Researcher: A tryptophan sits in a loop of our target, an acylphosphatase from Gammaproteobacteria, facing an 86-residue minibinder.

The target: MPKMCVHYIIGGYVQGVWYRSATQQEAKKLKLTGWVKNVENGNVEVLACGEQQQIIQFEKWLKQGPTLARVKSVTSKKLAWQELEDFIIMY

The starting binder: MNVEGMSEDELKVLVPLFQKQLDEMREMIEEGDADDDEAYEAFDTLRDLLKRSIKVVKDKEMRKKAKEILEELGEVERIFEELISQ

The two are predicted to dock like this:
């Protein structure tokens, strides 16, 4: 299974609604590494690294998010594999 | 999220979802998986949404549910504070 990284920009009502913690939990369940953070313009930014099939499932989750999130857009850019240790919340 | 600008119609869509959101937060907090700063942000947001719903939603059953959830949120906040103070 090819390994890759994908960079995401998540738009909508996605800050202050548990999105980062829920993203971390989902990423860890799927054995992905990377990070998630809030961006000053109201978006959430995500880097996810792992096997392609797990990235595909993760992206489906990102489009929904936790219960109160209202995701309006998901923009992605594929990147080469990066060796990372964990999936963290960045500030 | 601009809670003060939300209409009754917008809030009515959210009221059925507040319990599930709180349940998700409680589970992660009790498992030790919650990020502290995000927990504070999420508590504030949910509290504001609940208080606004109680104030402007006319449906009595929805207001009653929101009040019950607001009380439960306070309990979850105490659990969170106890866990991070250890």
């Amino acid at each position: 299974m090819p390994k890759m990284c994908v960079h995401y920009i998540i738009g909508g009502y996605v800050q202050g609604v548990w999105y980062r913690s829920a993203t971390q939990q989902e990423a860890k369940k799927l054995k992905l590494t990377g990070w998630v953070k809030n961006v000053e313009n109201g978006n959430v930014e995500v880097l996810a690294c792992g096997e392609q099939q797990q990235i595909i499932q993760f992206e489906k989750w990102l489009k929904q998010g936790p219960t109160l999130a209202r995701v309006k857009s998901v923009t992605s850019k594929k990147l080469a594999w990066q060796e990372l240790e964990d999936f963290i919340i960045m500030y | 999220m601009n809670v003060e600008g939300m209409s009754e119609d917008e809030l009515k869509v959210l009221v059925p979802l507040f319990q599930k959101q709180l349940d998700e937060m409680r589970e992660m907090i009790e498992e030790g998986d919650a990020d502290d700063d995000e927990a504070y942000e999420a508590f504030d947001t949910l509290r504001d949404l609940l208080k606004r719903s109680i104030k402007v939603v006319k449906d009595k059953e929805m207001r009653k549910k929101a009040k019950e959830i607001l009380e439960e949120l306070g309990e979850v906040e105490r659990i969170f504070e106890e866990l991070i103070s250890q």

How do they meet?

Modeller: The binder's first two helices surround that tryptophan, W18. Helix 1 also reaches target T67 and L68, while helix 2 meets target G16, R20 and S21. All structures and binding effects here come from prediction, not laboratory measurement.

Researcher: After E38→D + A42→S, does the binder attach better?

Modeller: Yes, it is predicted to attach far better. In helix 2, the shorter D38 keeps the salt bridge to target R20 and hydrogen bonds to S21, while S42 adds a hydroxyl that bonds to the W18 backbone. Binder E41 also gains a bond to target N38. Small polar groups seem to suit this loop, though neither substitution can take sole credit. This becomes the working design.

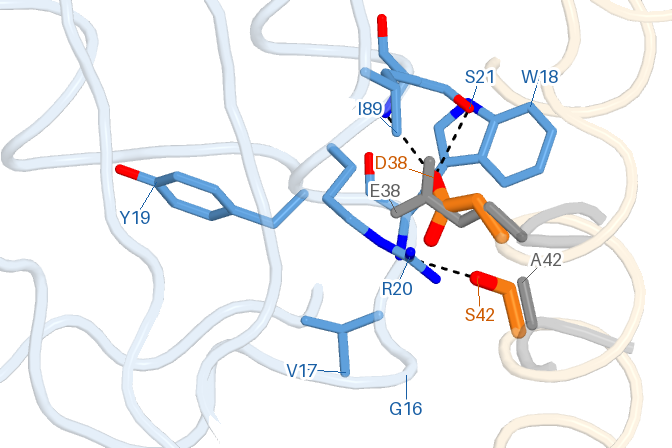
E38→D + A42→S near target W18, R20 and S21, with old side chains gray, new ones orange and target residues blue. Only one of the repeated predictions is pictured each time, with dashes for its possible hydrogen bonds; the text goes by what most predictions agree on, which may be fewer bonds.

Researcher: If I introduce M28→D + E77→K, does binding go down?

Modeller: Yes, predicted binding drops. M28 in helix 1 lies against target W18, S21, A22 and Q25. Aspartate hydrogen-bonds to W18 but loses the other neighbours, probably a poor trade. Position 77, in helix 3, has no steady target contact either way, though its charge reversal could contribute.

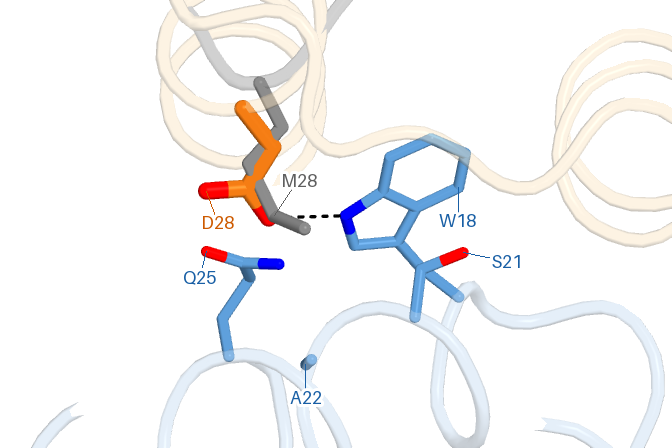
M28→D with target W18, S21, A22 and Q25.

Researcher: Which way does affinity move with Q21→M + D33→L + T45→N?

Modeller: Sharply downward, in the prediction. Binder Q21, in helix 1, hydrogen-bonds to the backbone of target T67 and L68, which methionine cannot replicate. Loop residue L33 rests on target Q25, and N45 in helix 2 keeps threonine's bond to the target G16 backbone. The lost amide is a suspect, but this variant doesn't isolate it.

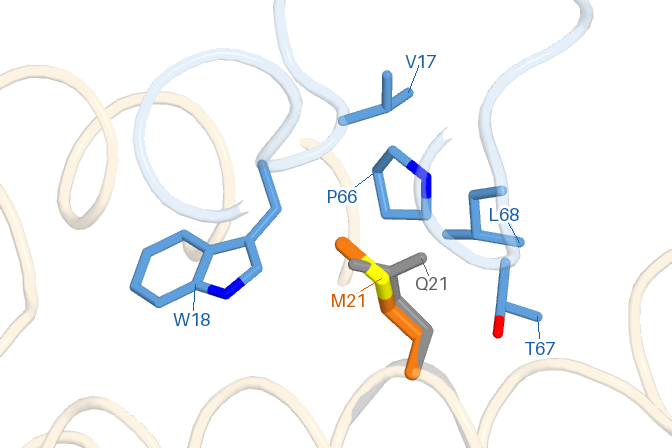
Q21→M with target V17, T67 and L68.

Researcher: Verdict on D35→H + D37→W?

Modeller: Predicted to be strongly detrimental. D35, in the loop before helix 2, touches target I89 and hydrogen-bonds to S21 and Y91; histidine holds none of these contacts. W37 lies against target Y91 as aspartate did. Losing the loop's anchor, or two acids near target R20, may explain it.

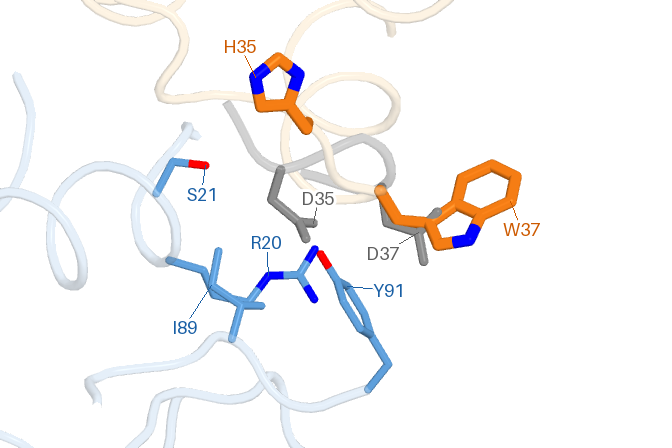
D35→H + D37→W with target R20, S21, I89 and Y91.

Researcher: Does D33→L alone improve attachment?

Modeller: No, predicted attachment is about as before. Both side chains only graze target Q25, so their chemistry probably matters little. The working design keeps D33.

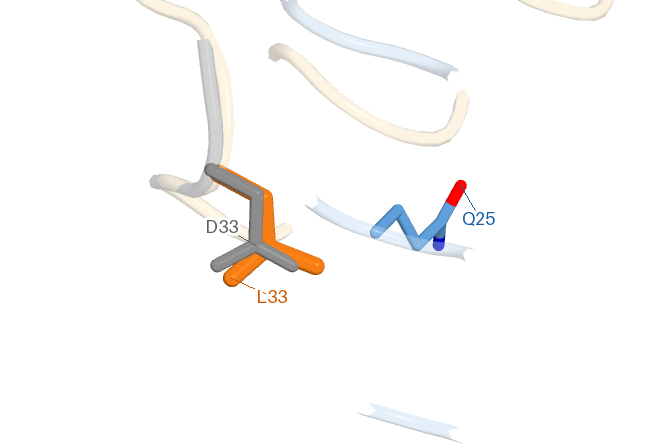
D33→L beside target Q25.

Researcher: Does binding fall with D38→A?

Modeller: Yes, predicted binding falls steeply. Alanine removes the carboxylate that pairs with target R20 and bonds to S21, suggesting that this acid anchors helix 2. The variant has no reliable modelled arrangement, so its contacts are unknown.

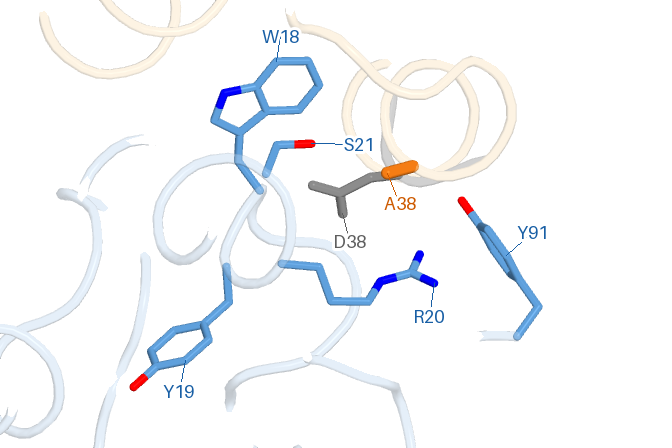
D38→A with target W18, R20 and S21.

Researcher: Where does M1→G + M25→F take affinity?

Modeller: Far downward, as modelled. The binder's terminal M1 rests on target Y13, which glycine only brushes. In helix 1, F25 contacts target W18 as methionine did, but is bulkier and stiffer. Either substitution could be responsible.

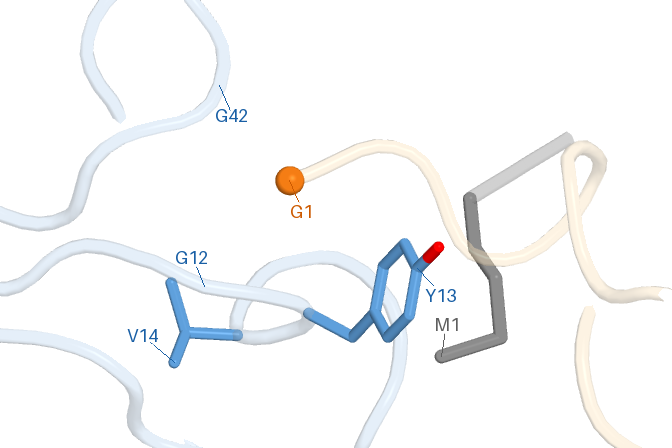
M1→G near target Y13 and V14, with the old binder laid onto the new pose.

Researcher: Your assessment of Q21→M + T45→N + K51→N?

Modeller: Very detrimental, by prediction. M21 touches target V17, W18 and L68 but again forfeits the backbone hydrogen bonds. N45 bonds to and lies against target G16, while binder position 51 has no steady target contact. This setback shares both Q21→M and T45→N with the earlier one, so they remain entangled.

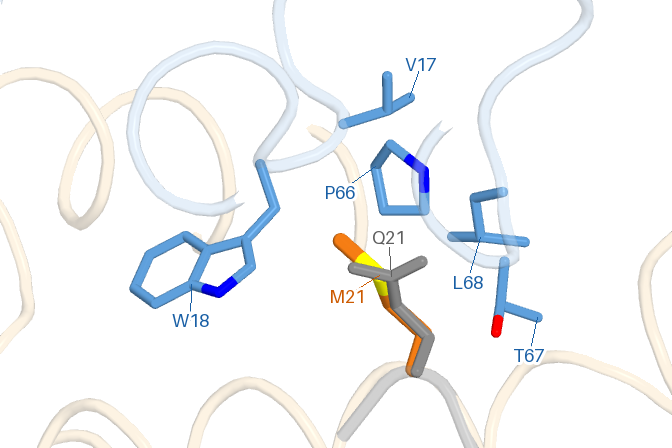
Q21→M among target V17, W18, T67 and L68.

Researcher: Is attachment better after F18→Y + D33→L + T45→N?

Modeller: Yes, it is predicted to be better. Binder Y18, in helix 1, keeps phenylalanine's contact with target L68, and L33 still grazes target Q25. N45 retains the backbone bond to target G16 and now nestles against it, as does binder E41. Binder Q21 regains a bond to the target V17 backbone. A closer fit along this loop may help, but the credit can't be assigned. All three substitutions enter the working design.

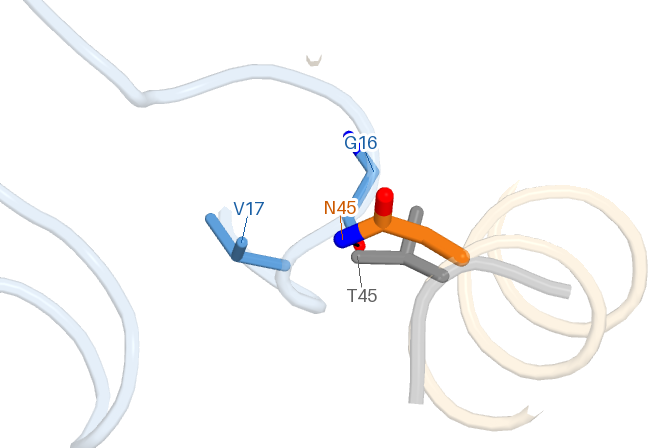
T45→N beside target G16 and V17.

Researcher: If I introduce just Q21→M, does binding go down?

Modeller: Yes, the predicted drop is large. Methionine touches target V17 and L68 but cannot hydrogen-bond to their backbones as glutamine does. Binder I29 also loses target W18, and binder D35 its bond to S21. Glutamine apparently ties two target loops together, which fits both earlier variants containing M21.

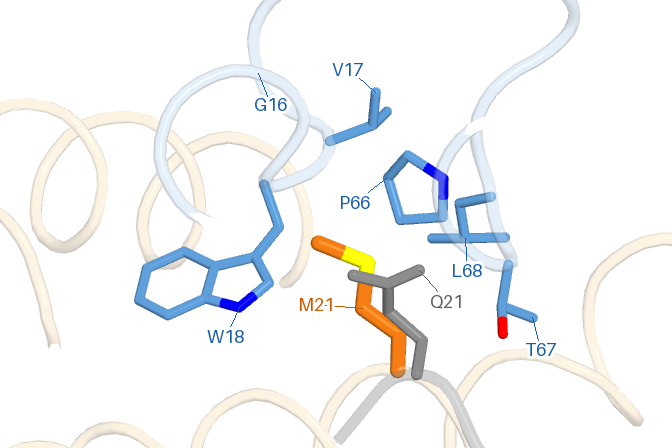
Q21→M with target V17, W18 and L68.

Researcher: Which direction does affinity take with E24→Y?

Modeller: Downward, the prediction says. In helix 1, E24 hydrogen-bonds to target T67. Tyrosine lies against target W18 and A22 instead, and that packing seems not to repay the lost bond.

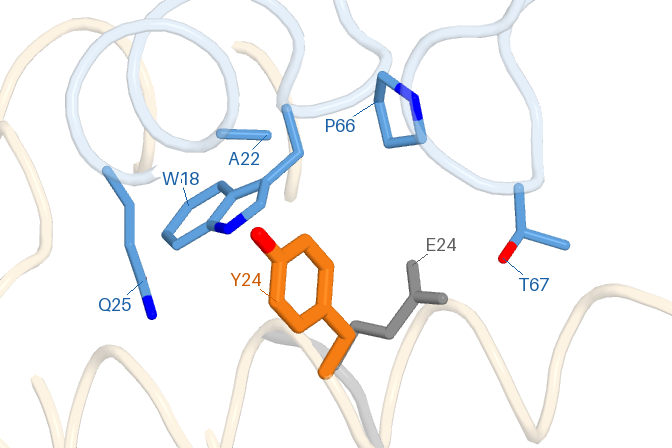
E24→Y with target W18, A22 and T67.

Researcher: Verdict on D36→E?

Modeller: Beneficial, as predicted, and the working design takes it. Neither residue has a steady target contact, and binder D35 even loses its backbone bond to target S21, so the contacts don't explain the gain. Glutamate generally favors helices more than aspartate, which might help helix 2.

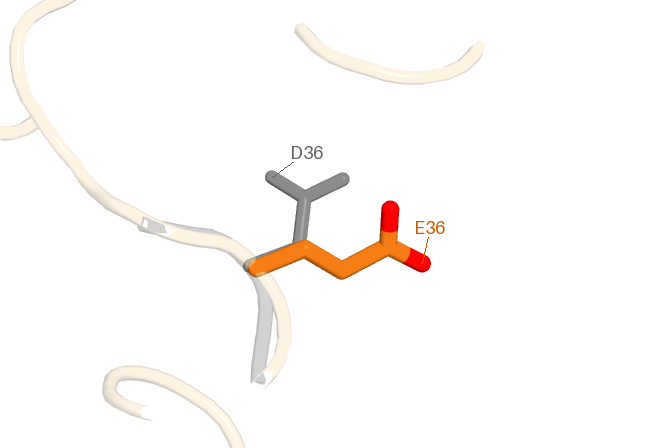
D36→E, with no target residue close enough to be drawn.

Researcher: Does N45→R make the binder attach better?

Modeller: No, it is predicted to attach far less well. In the working design, N45 hydrogen-bonds to target Y13 and the G16 backbone. Arginine still touches G16 but makes neither bond, and binder E41 stops packing there. It is probably too long for a spot that accepts threonine or asparagine.

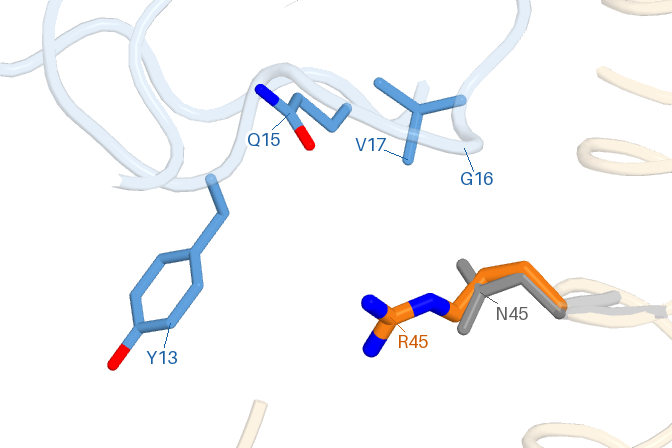
N45→R with target Y13, Q15 and G16.

Researcher: With M25→F alone, does binding decline?

Modeller: Yes, markedly in the prediction. Phenylalanine still meets target W18, but binder I29 and A39 lose it, despite new contacts elsewhere. The rigid ring probably disrupts a pocket that flexible methionine completes. That could also account for the earlier result, leaving M1's contribution unresolved.

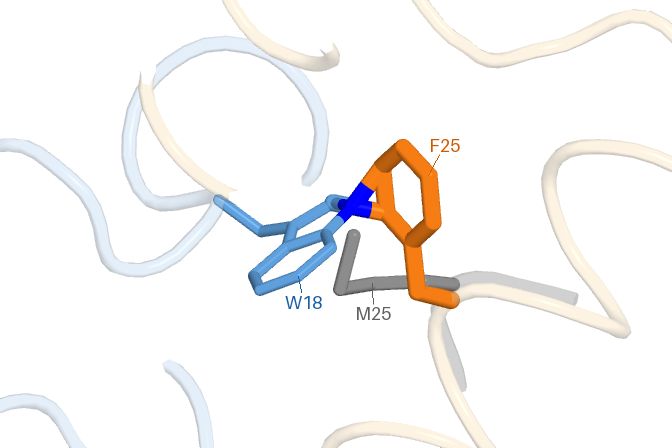
M25→F against target W18.

Researcher: Which way does affinity go with K20→L?

Modeller: Nowhere; predicted affinity stays put. Both residues rest on target T67 from helix 1, suggesting that this contact needs a carbon chain more than a charge. K20 stays.

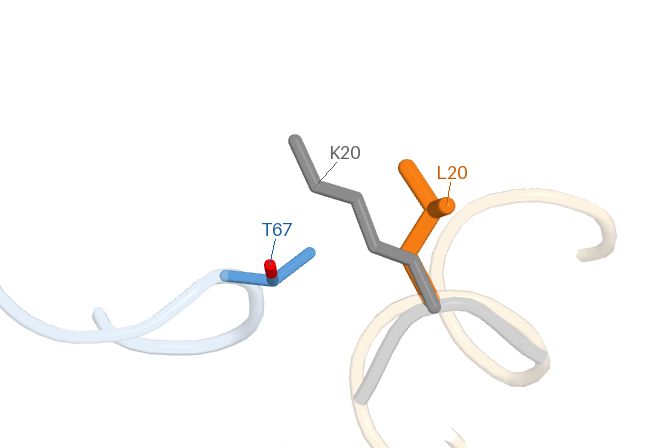
K20→L beside target T67.

Researcher: What's the verdict on M25→Q + M28→R + E41→D?

Modeller: Strongly detrimental, as computed. Binder Q25 and R28 still touch target W18, but surround it with more polar groups, and binder I29 loses it. R28 bonds to target Q25 while giving up S21. In helix 2, D41 keeps the salt bridge to target R20 but seems too short to reach G16 and N38. Any of these could contribute.

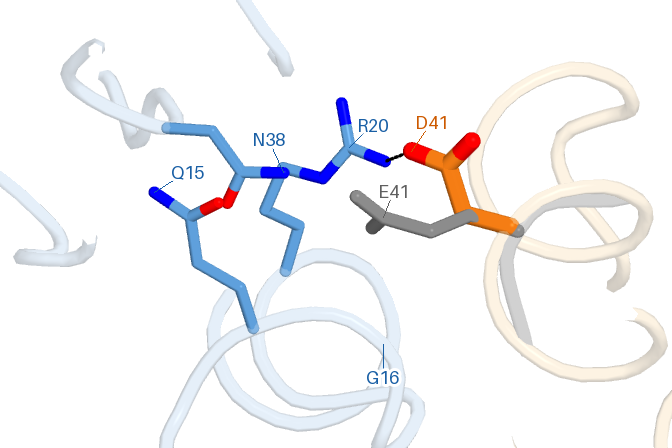
E41→D with target G16, R20 and N38.

Researcher: After A34→V, is attachment better?

Modeller: No, it is predicted to be far worse. Both loop residues touch target W18, so the contacts offer no clear explanation. Branched valine may crowd the tryptophan or strain the binder's loop.

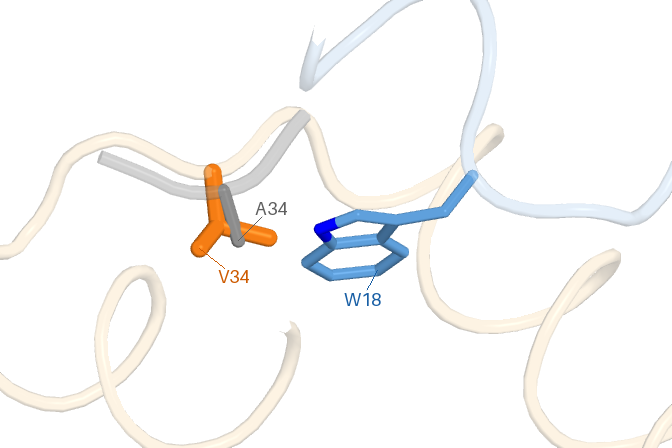
A34→V against target W18.

Researcher: Which design is best overall?

Modeller: The working design, with F18→Y + D33→L + D36→E + E38→D + A42→S + T45→N. Its predicted binding is far better than the start's, and its interface is modelled with confidence.

Its sequence: MNVEGMSEDELKVLVPLYQKQLDEMREMIEEGLADEDDAYESFDNLRDLLKRSIKVVKDKEMRKKAKEILEELGEVERIFEELISQ

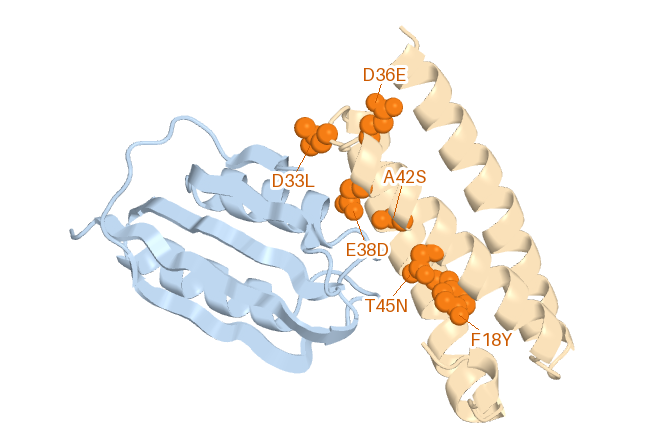
The final complex, with the target pale blue, the binder pale orange and side chains that differ from the start as orange spheres.

Researcher: What does this target want from a binder?

Modeller: The predictions favor a close-fitting nonpolar pocket for target W18, with flexible M25 and M28 and a small A34. They favor an acid at binder position 38 for target R20 and S21, and the best design flanks it with D35, D37 and the longer E41.

The target's loops appear to want hydrogen-bond partners: binder Q21 for the L68 backbone, E24 for T67, and compact polar residues such as S42 and N45 for the W18 and G16 backbone. Binder positions 20 and 33 look tolerant. The predictions argue against extra bulk around the tryptophan, arginine at 45, removing the acid at 38, and trading hydrogen bonds at 21 or 24 for nonpolar contact.